# Fitting a helical minibinder to the strands of CheW

A binder aimed at exposed β-strands has to cover nonpolar side chains while accommodating the charges and backbone groups that lie among them. The site studied here, on the chemotaxis protein CheW from Oscillatoriales, posed this problem with a mixture of leucine, isoleucine, valine, threonine, glutamate and arginine. All structures and effects on binding described below came from computational prediction, and none was measured in the laboratory.

Target sequence: MLMLLFYVGKERYCVGAERVVEIIPMVALRKVAQAPEWVAGLFNYRGAIVPAIDLCCLLQSRPCVSALSTRMIVVNYWDEVGGSEQLFALIAERVTETLSREAMADMSMAMSLDNPPYLGEIVTDVQGMIQILRVEELGRIYRGKYLLPKGE

Starting minibinder, 91 residues: DELEDFLIALLKLILENDNFDDNEYVNYLLEELASFFKSPEERERFMHDAFRRVRKRFFGENPEAFLKVQVKFMRFFNDYEEKEERRRRRQ

Backbone model:
């Protein structure tokens, strides 16, 4: 199973590559009024309005740096409640490599943390720790609170 | 056109090599490609549009292979820009 690795600051994160639709440069975003700062905005992706999550805001309480290396990772997930495929983008500061999940070792957690649902397991490779993100959990929170204007 | 033909030839070479990061000739060609553009923003727009045009032709029903190649190009160009920024600061 292929994983896409990327950075938020000095920390490494990954998502399943099967969730990745496309990696694109930053585009202009339309702000969402009264949304949390980790909701970076909306953009037009191939004729659909797609929300973007600023992972630096979400994970480190700061916006991603404005650099050429900062990318938008367009992902999908199956929304079980609505019975449809949904798209959103993750803004990350550096996309660096793909690795096989089988090449990563699981870490035993010394204690249970009250993690947000979108934080998956921590795994390791030769360079250190990698935090798995659960795309479905991010999409679920986002859809439920900020982007269903008429009961959708 | 000639720049897209260069990219296509480079893609073919990369797909024949499992050691993309360690291949000196591939790295040389990537540096030539990077130096063609007057700005990194111009390069990134070209690369995005070009990859969209060639994706189906070269990667067809293999989205993971495409992602692997796309990410390797991104990593190379990020490193290239970091080196260029350091050079400007020393001058």
């Amino acid at each position: 199973m292929l994983m896409l690795l990327f950075y938020v600051g000095k920390e490494r994160y990954c998502v399943g590559a099967e969730r990745v639709v496309e990696i694109i440069p930053m585009v202009a975003l339309r702000k969402v009024a009264q949304a949390p700062e980790w909701v970076a905005g909306l953009f037009n992706y191939r004729g659909a309005i797609v929300p973007a999550i600023d992972l630096c805001c979400l994970l480190q309480s700061r916006p991603c740096v404005s650099a050429l290396s900062t990318r938008m990772i367009v992902v999908n997930y199956w929304d079980e409640v609505g019975g449809s495929e949904q798209l959103f983008a993750l803004i990350a500061e550096r996309v660096t490599e793909t690795l096989s999940r089988e090449a990563m070792a699981d870490m035993s957690m010394a204690m249970s943390l009250d993690n947000p649902p979108y934080l998956g397991e921590i795994v390791t490779d030769v360079q250190g720790m990698i935090q798995i993100l659960r795309v479905e959990e991010l999409g679920r929170i986002y859809r439920g609170k900020y982007l269903l204007p008429k009961g959708e | 056109d000639e720049l897209e033909d260069f990219l296509i030839a480079l893609l073919k070479l990369i797909l024949e090599n499992d050691n993309f990061d360690d291949n000196e000739y591939v790295n040389y060609l990537l540096e030539e490609l990077a130096s063609f553009f007057k700005s990194p923003e111009e390069r990134e727009r070209f690369m995005h549009d070009a990859f969209r045009r060639v994706r189906k032709r070269f990667f067809g029903e293999n989205p993971e292979a495409f992602l692997k190649v796309q990410v390797k190009f991104m990593r190379f160009f990020n490193d290239y820009e970091e080196k260029e920024e350091r050079r400007r600061r020393r001058q």

The binder faced the site with helices 3 and 4. Each mutant was made from the running best and compared with it. Residues belong to the binder unless identified as the target's.

## 1. K56->D/V71->A

The K56->D/V71->A changes decreased the binder's predicted affinity. V71, in helix 4, had lain across target V95, T96, E97 and T98, whereas alanine reached only E97. Reduced coverage of this strand was a plausible cause, although the charge reversal at position 56, in helix 3 and without steady target contact, could not be excluded.

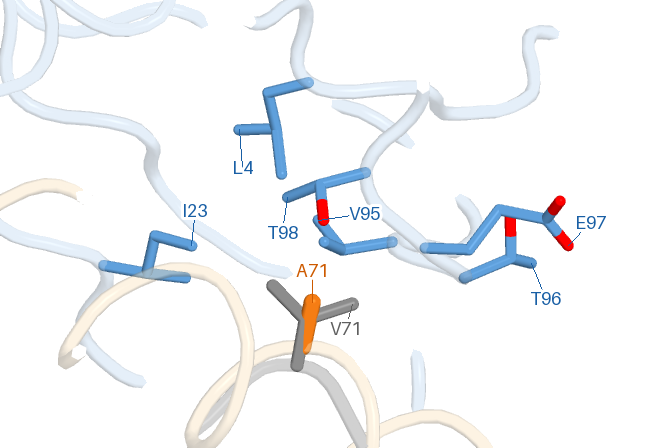
V71->A near target V95, T96, E97 and T98, with the old side chain gray, the new one orange and target residues blue. Each close-up shows one of several predicted models, with close polar atoms joined by dashes; the text goes by what most predictions agree on, which may be fewer bonds.

## 2. R55->Y/V71->T/R75->N

When R55->Y/V71->T/R75->N was assessed, it was predicted to bind far less strongly than the running best. No reliable bound arrangement emerged. R55 had only grazed target V21, but R75 had rested on target T96 and formed a salt bridge with E97. Asparagine could supply neither that charge nor that reach, and threonine made position 71 more polar; either may have contributed.

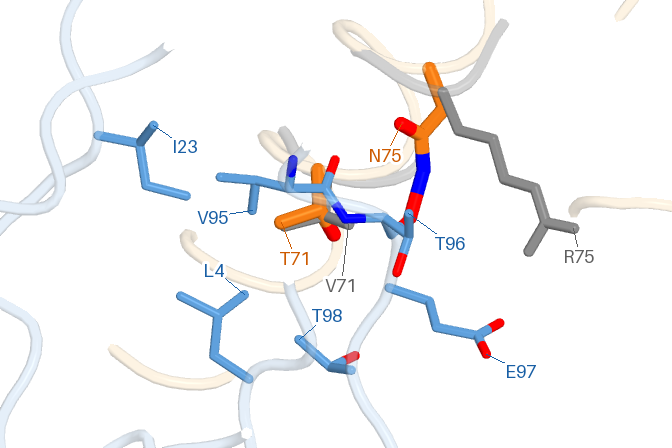
V71->T and R75->N beside target V95, T96, E97 and T98.

## 3. P40->Q/K68->R

The modelled grip of the P40->Q/K68->R mutant loosened. Glutamine retained proline's contact with target L68. In helix 4, K68 had touched target L2 and T98, but arginine kept only L2, and V71 lost target V95. The broad guanidinium group may have fitted poorly here, despite conserving the charge.

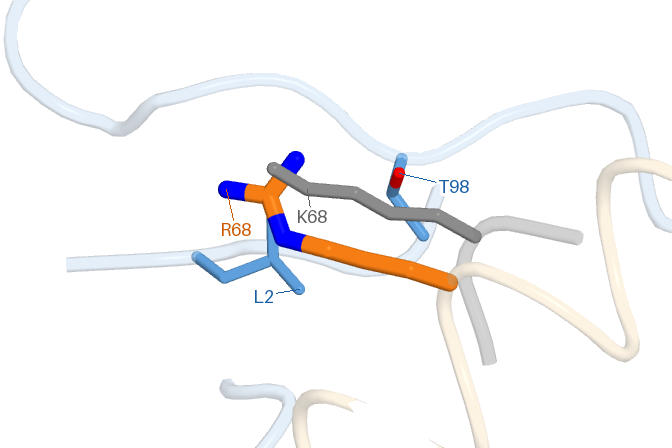
K68->R next to target L2 and T98.

## 4. E41->M/E44->D/R55->K

Following E41->M/E44->D/R55->K, all in helix 3, the binder was expected to bind less tightly. D44 preserved both the contact with target L68 and the salt bridge to target R71, while positions 41 and 55 remained marginal to the interface. The contacts did not explain the decline.

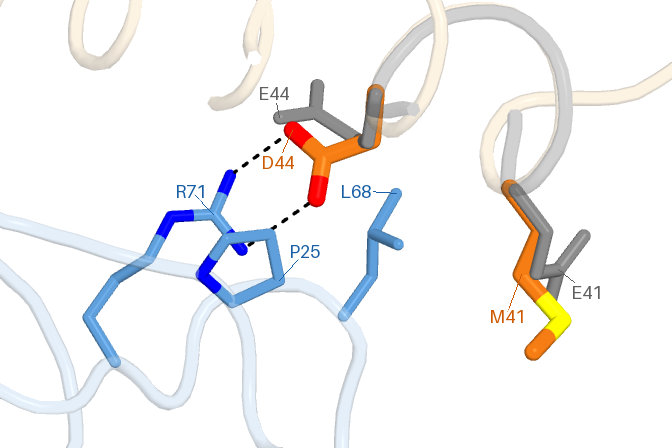
E44->D and E41->M with target P25, L68 and R71.

## 5. K68->R/N78->T/E81->L

K68->R/N78->T/E81->L gave what was likely a far poorer binder, which the prediction could not place with confidence. In helix 4, N78 had only brushed target S69, R94 and V95, and E81 had made no stable contact. Arginine at 68 had now appeared in two unfavorable mutants, though never alone.

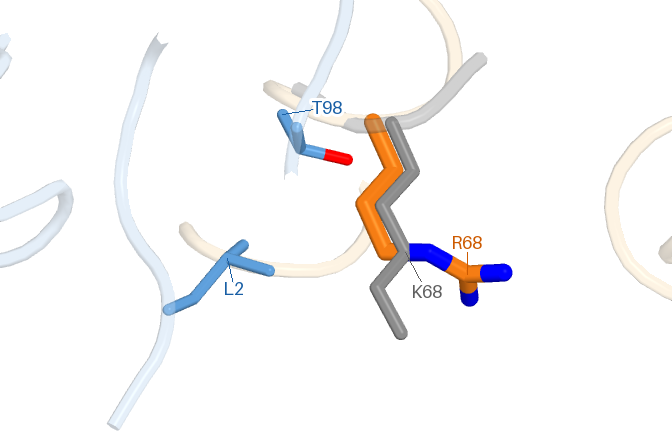
K68->R alongside target L2 and T98.

## 6. P40->I/H48->K

Within helix 3, the P40->I/H48->K changes sharply decreased the computed affinity. Isoleucine still met target L68, but lysine abandoned the contacts that H48 had made with target I24 and P25. A flexible, charged chain was presumably a poor substitute for a ring on this nonpolar patch. E44 also lost target L68, and V71 lost target V95.

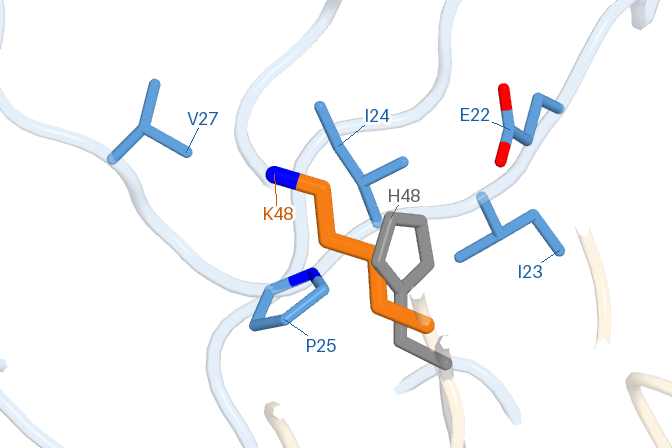
H48->K near target I23, I24 and P25.

## 7. V71->Q/M74->Y

The V71->Q/M74->Y mutant was predicted to bind much less strongly than the running best, and its position on the target was uncertain. V71 and M74, a helical turn apart, had shared target V95, with M74 also covering target I23. A polar amide and a bulky phenol probably suited this aliphatic surface poorly, but their effects could not be separated.

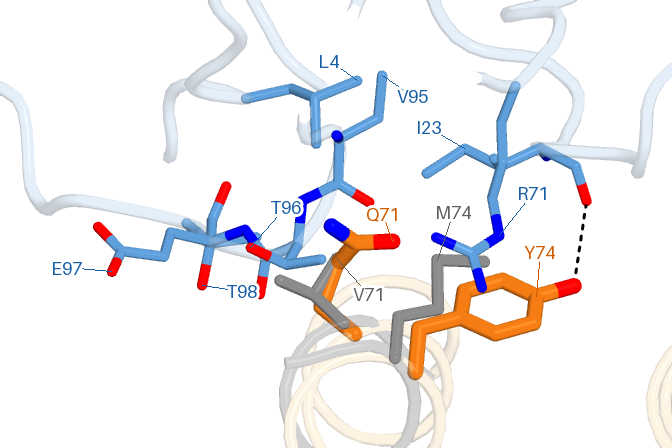
V71->Q and M74->Y facing target I23, V95 and E97.

## 8. H48->W/E64->V/M74->Q

With H48->W/E64->V/M74->Q, the predicted grip loosened greatly. Tryptophan kept target I24 and P25 and added E22, and R55 gained a salt bridge to that glutamate. However, V64 scarcely reached target L2, against which E64 had lain, and Q74 left target I23 and V95 to hydrogen-bond with target R71. The new interactions apparently did not make up for the nonpolar contact lost along helix 4.

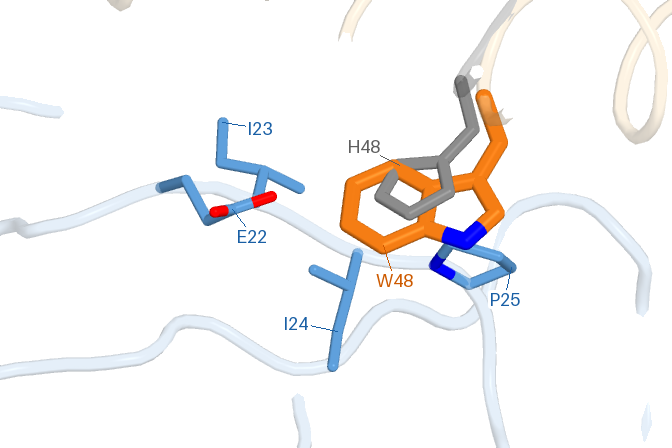
H48->W against target E22, I24 and P25.

## 9. K68->M/N78->D

After K68->M/N78->D, the binder was expected to bind far more tightly, and this mutant became the running best. Methionine kept lysine's contacts with target L2 and T98 without placing a charge beside the leucine. D78 turned a glancing approach into contact with target S69 and a salt bridge with target R71.

Nearby, D79 paired with target R94 and M74 met target R71, although V71 lost target T98. Both changes made chemical sense, and neither could be credited alone.

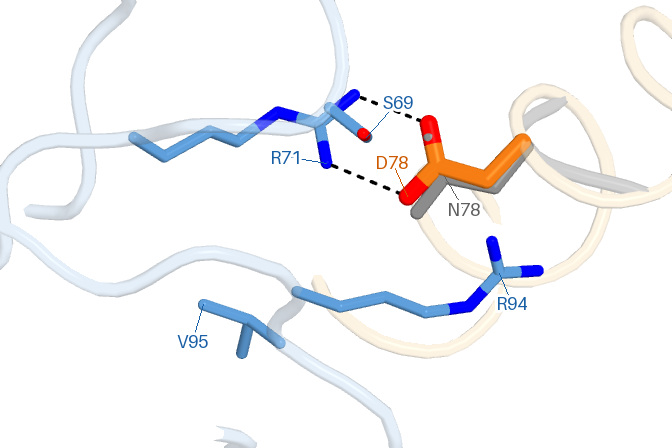
N78->D among target S69, R71, R94 and V95.

## 10. L67->R/E82->Y

L67->R/E82->Y in helix 4 likely made a far poorer binder than the running best. Leucine had nestled among target A17, V20, I23 and T98. Arginine hydrogen-bonded to the backbone of target V20 and V21 but gave up A17 and T98, while M68 lost target L2 and Q70 lost its hydrogen bond to the target I23 backbone. A charge in this hydrophobic patch seemed the likelier cause, since tyrosine at 82 forfeited only a faint contact with target R94.

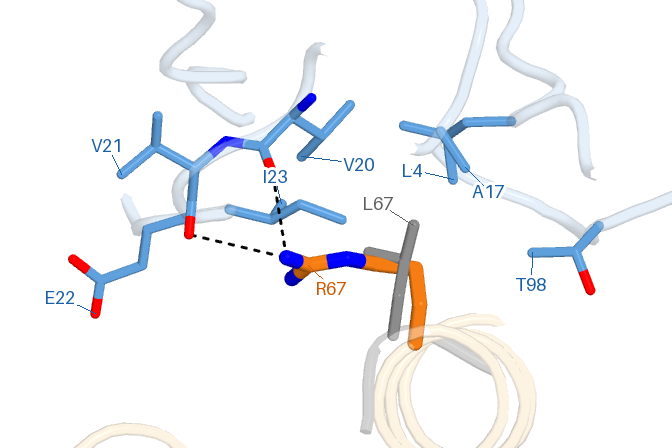
L67->R with target A17, V20, V21, I23 and T98.

## 11. M68->F/Q70->N/V71->K

The M68->F/Q70->N/V71->K changes greatly decreased predicted affinity and left no dependable model of the complex. Phenylalanine was more rigid than the methionine beside target L2, asparagine may have been too short to reach the target I23 backbone, and lysine brought charge to the position over target V95. Any of these could have disturbed helix 4.

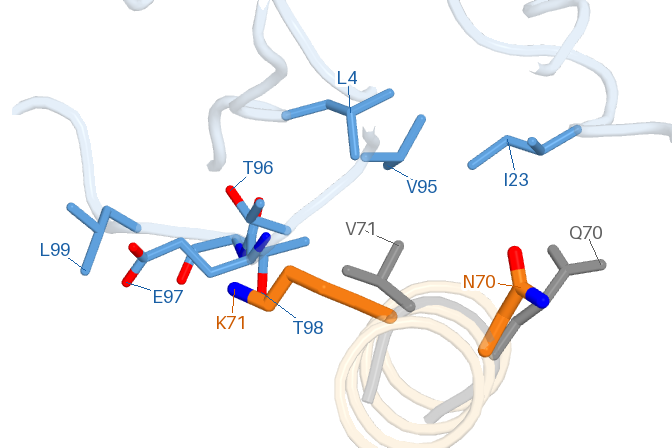
V71->K and Q70->N, laid onto the earlier design's pose, near target I23, V95 and E97.

## 12. E44->R/V71->I

On assessment, E44->R/V71->I was computed to bind far less strongly than the running best. R44 touched target L68 but replaced the salt bridge to target R71 with a presumably repulsive pairing of positive charges. Isoleucine shifted from target V95 and T96 toward L4 and I23, keeping E97. Elsewhere, R52 lost its salt bridge to target E22, M68 lost target T98 and D78 lost target S69, suggesting a wider disturbance.

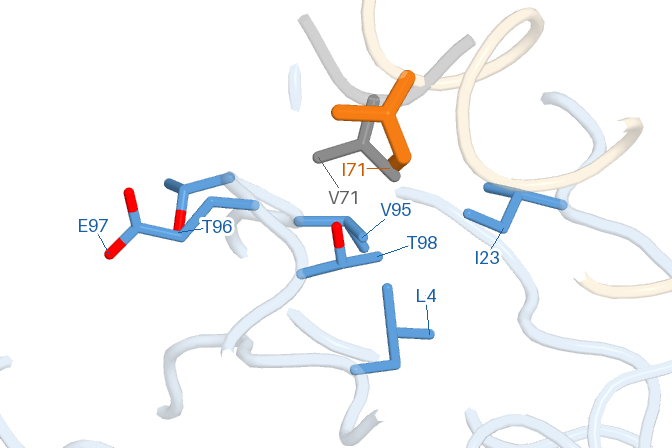
V71->I amid target L4, I23, V95 and E97.

## 13. E44->Q/V71->A/M74->I

The predicted grip of E44->Q/V71->A/M74->I neither tightened nor loosened, and the running best was retained. Q44 exchanged the salt bridge for contact with target P25 and a hydrogen bond to the target L68 backbone. A71 again reached only target E97, I74 kept target I23 but not R71, and E82 paired with target R94. Gains may have offset losses; evidently neither E44 nor V71 was indispensable in this combination.

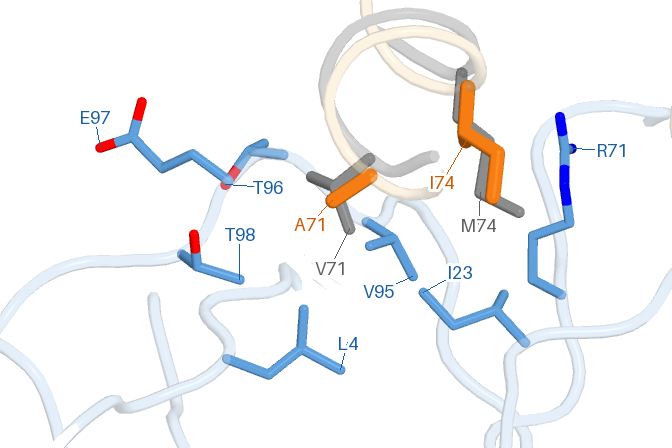
V71->A and M74->I beside target I23, R71, V95 and E97.

## 14. R43->N/E64->S

Following R43->N/E64->S, the binder was modelled as binding much less tightly. Position 43, in helix 3, had no steady target contact before or after. Serine hardly reached target L2, recalling valine in mutant 8, so the length of glutamate may have mattered. This small loss, accompanied by a new contact between E44 and target P25, did not fully explain so large a decline.

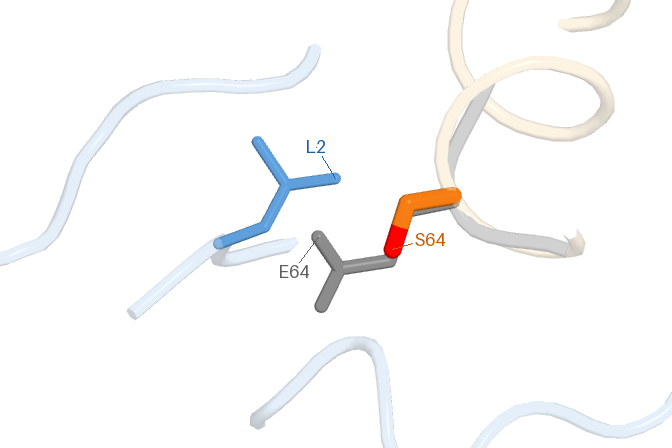
E64->S next to target L2.

## 15. F58->I/M74->I/E81->N

F58->I/M74->I/E81->N was likely a better binder according to the prediction, and it became the running best. I74 met target I23 and R71, as methionine had, perhaps with less flexibility to surrender on binding. I58 stayed away from the target, and N81 merely grazed target L68.

Around them, E44 gained target P25, F66 gained target E22 and Q70 settled against target I23. P40 lost target L68, V71 lost target T96, and the bridge from R52 to target E22 disappeared. The benefit may have come from this resettling and could not be assigned to one change.

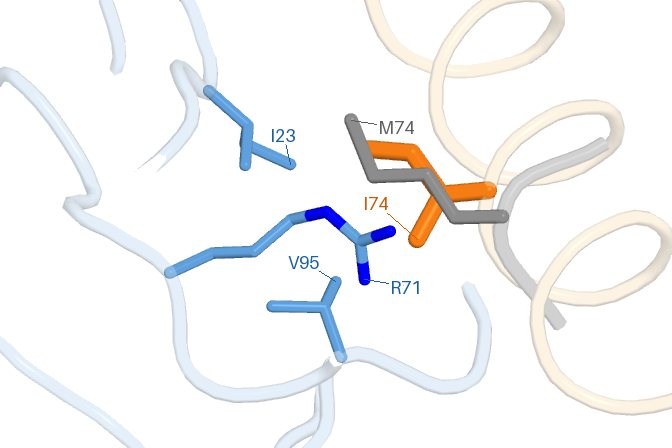
M74->I with target I23, R71 and V95.

## 16. R55->K/K56->D

The R55->K/K56->D changes decreased the expected affinity. In the running best, R55 hydrogen-bonded to the backbone of target V21, a bond that the shorter lysine did not retain. D56 made no steady contact. Although D78 gained a salt bridge to target R94, F66 lost target E22 and R75 lost its hydrogen bond to the target T96 backbone. Lost backbone bonding was a reasonable explanation, but each change had also appeared in an earlier unfavorable mutant.

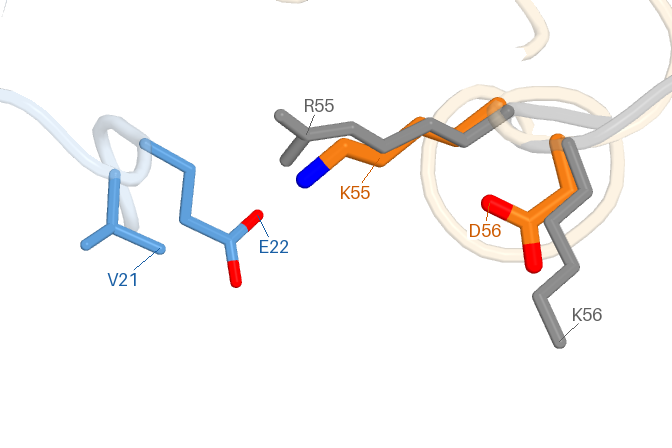
R55->K and K56->D near target V21 and E22.

## 17. K12->E/K38->D/Y80->F

The K12->E/K38->D/Y80->F mutant was predicted to bind about as strongly as the running best, and was not carried forward. The positions lay in helix 1, a loop and helix 4, respectively. None contacted the target steadily before or after, consistent with the tolerance of even two charge reversals.

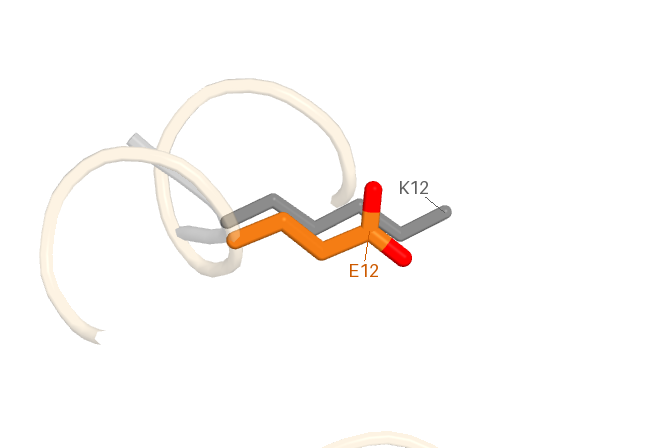
K12->E, with no target residue close enough to be drawn.

## The resulting design and the preferences of the site

Mutant 15 was the best overall, carrying F58->I/K68->M/M74->I/N78->D/E81->N relative to the start. It was predicted to bind far better than the starting design, through a confidently modelled interface.

Final sequence: DELEDFLIALLKLILENDNFDDNEYVNYLLEELASFFKSPEERERFMHDAFRRVRKRIFGENPEAFLMVQVKFIRFFDDYNEKEERRRRRQ

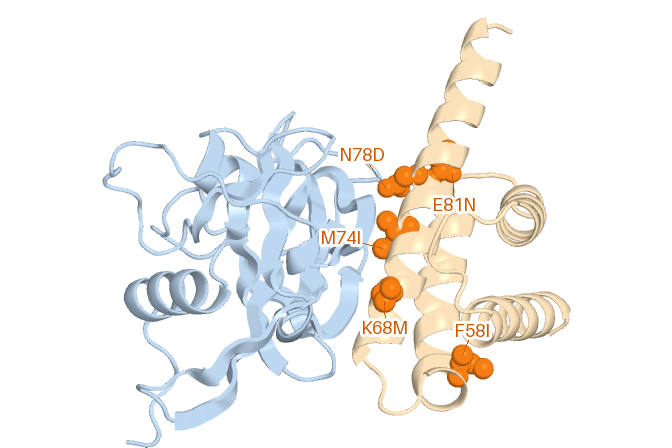
The whole final complex, with the target pale blue, the binder pale orange and side chains that differ from the start as orange spheres.

The predictions favored an aliphatic face on helix 4: L67 against target A17, V20 and I23; M68 against target L2 and T98; V71 over target V95, E97 and T98; and I74 against target I23 and R71. At its margins, they favored a long side chain at 64 for target L2 and a ring such as H48 for target I24 and P25.

Around this core, the favored design complemented the target's polar groups. E44 and D78 paired with target R71, D79 and E82 with target R94, and R75 with target E97. The long side chains of R55, Q70 and R75 reached the target backbone at V21, I23 and T96, respectively.

Because changes always came in groups, the cautions remained inferences. The predictions argued against positive charge at 44, 48, 67, 68 or 71, polar residues at 71 or 74, aromatic bulk at 68 or 74, and shortening the side chains that reached target L2 or the exposed backbone.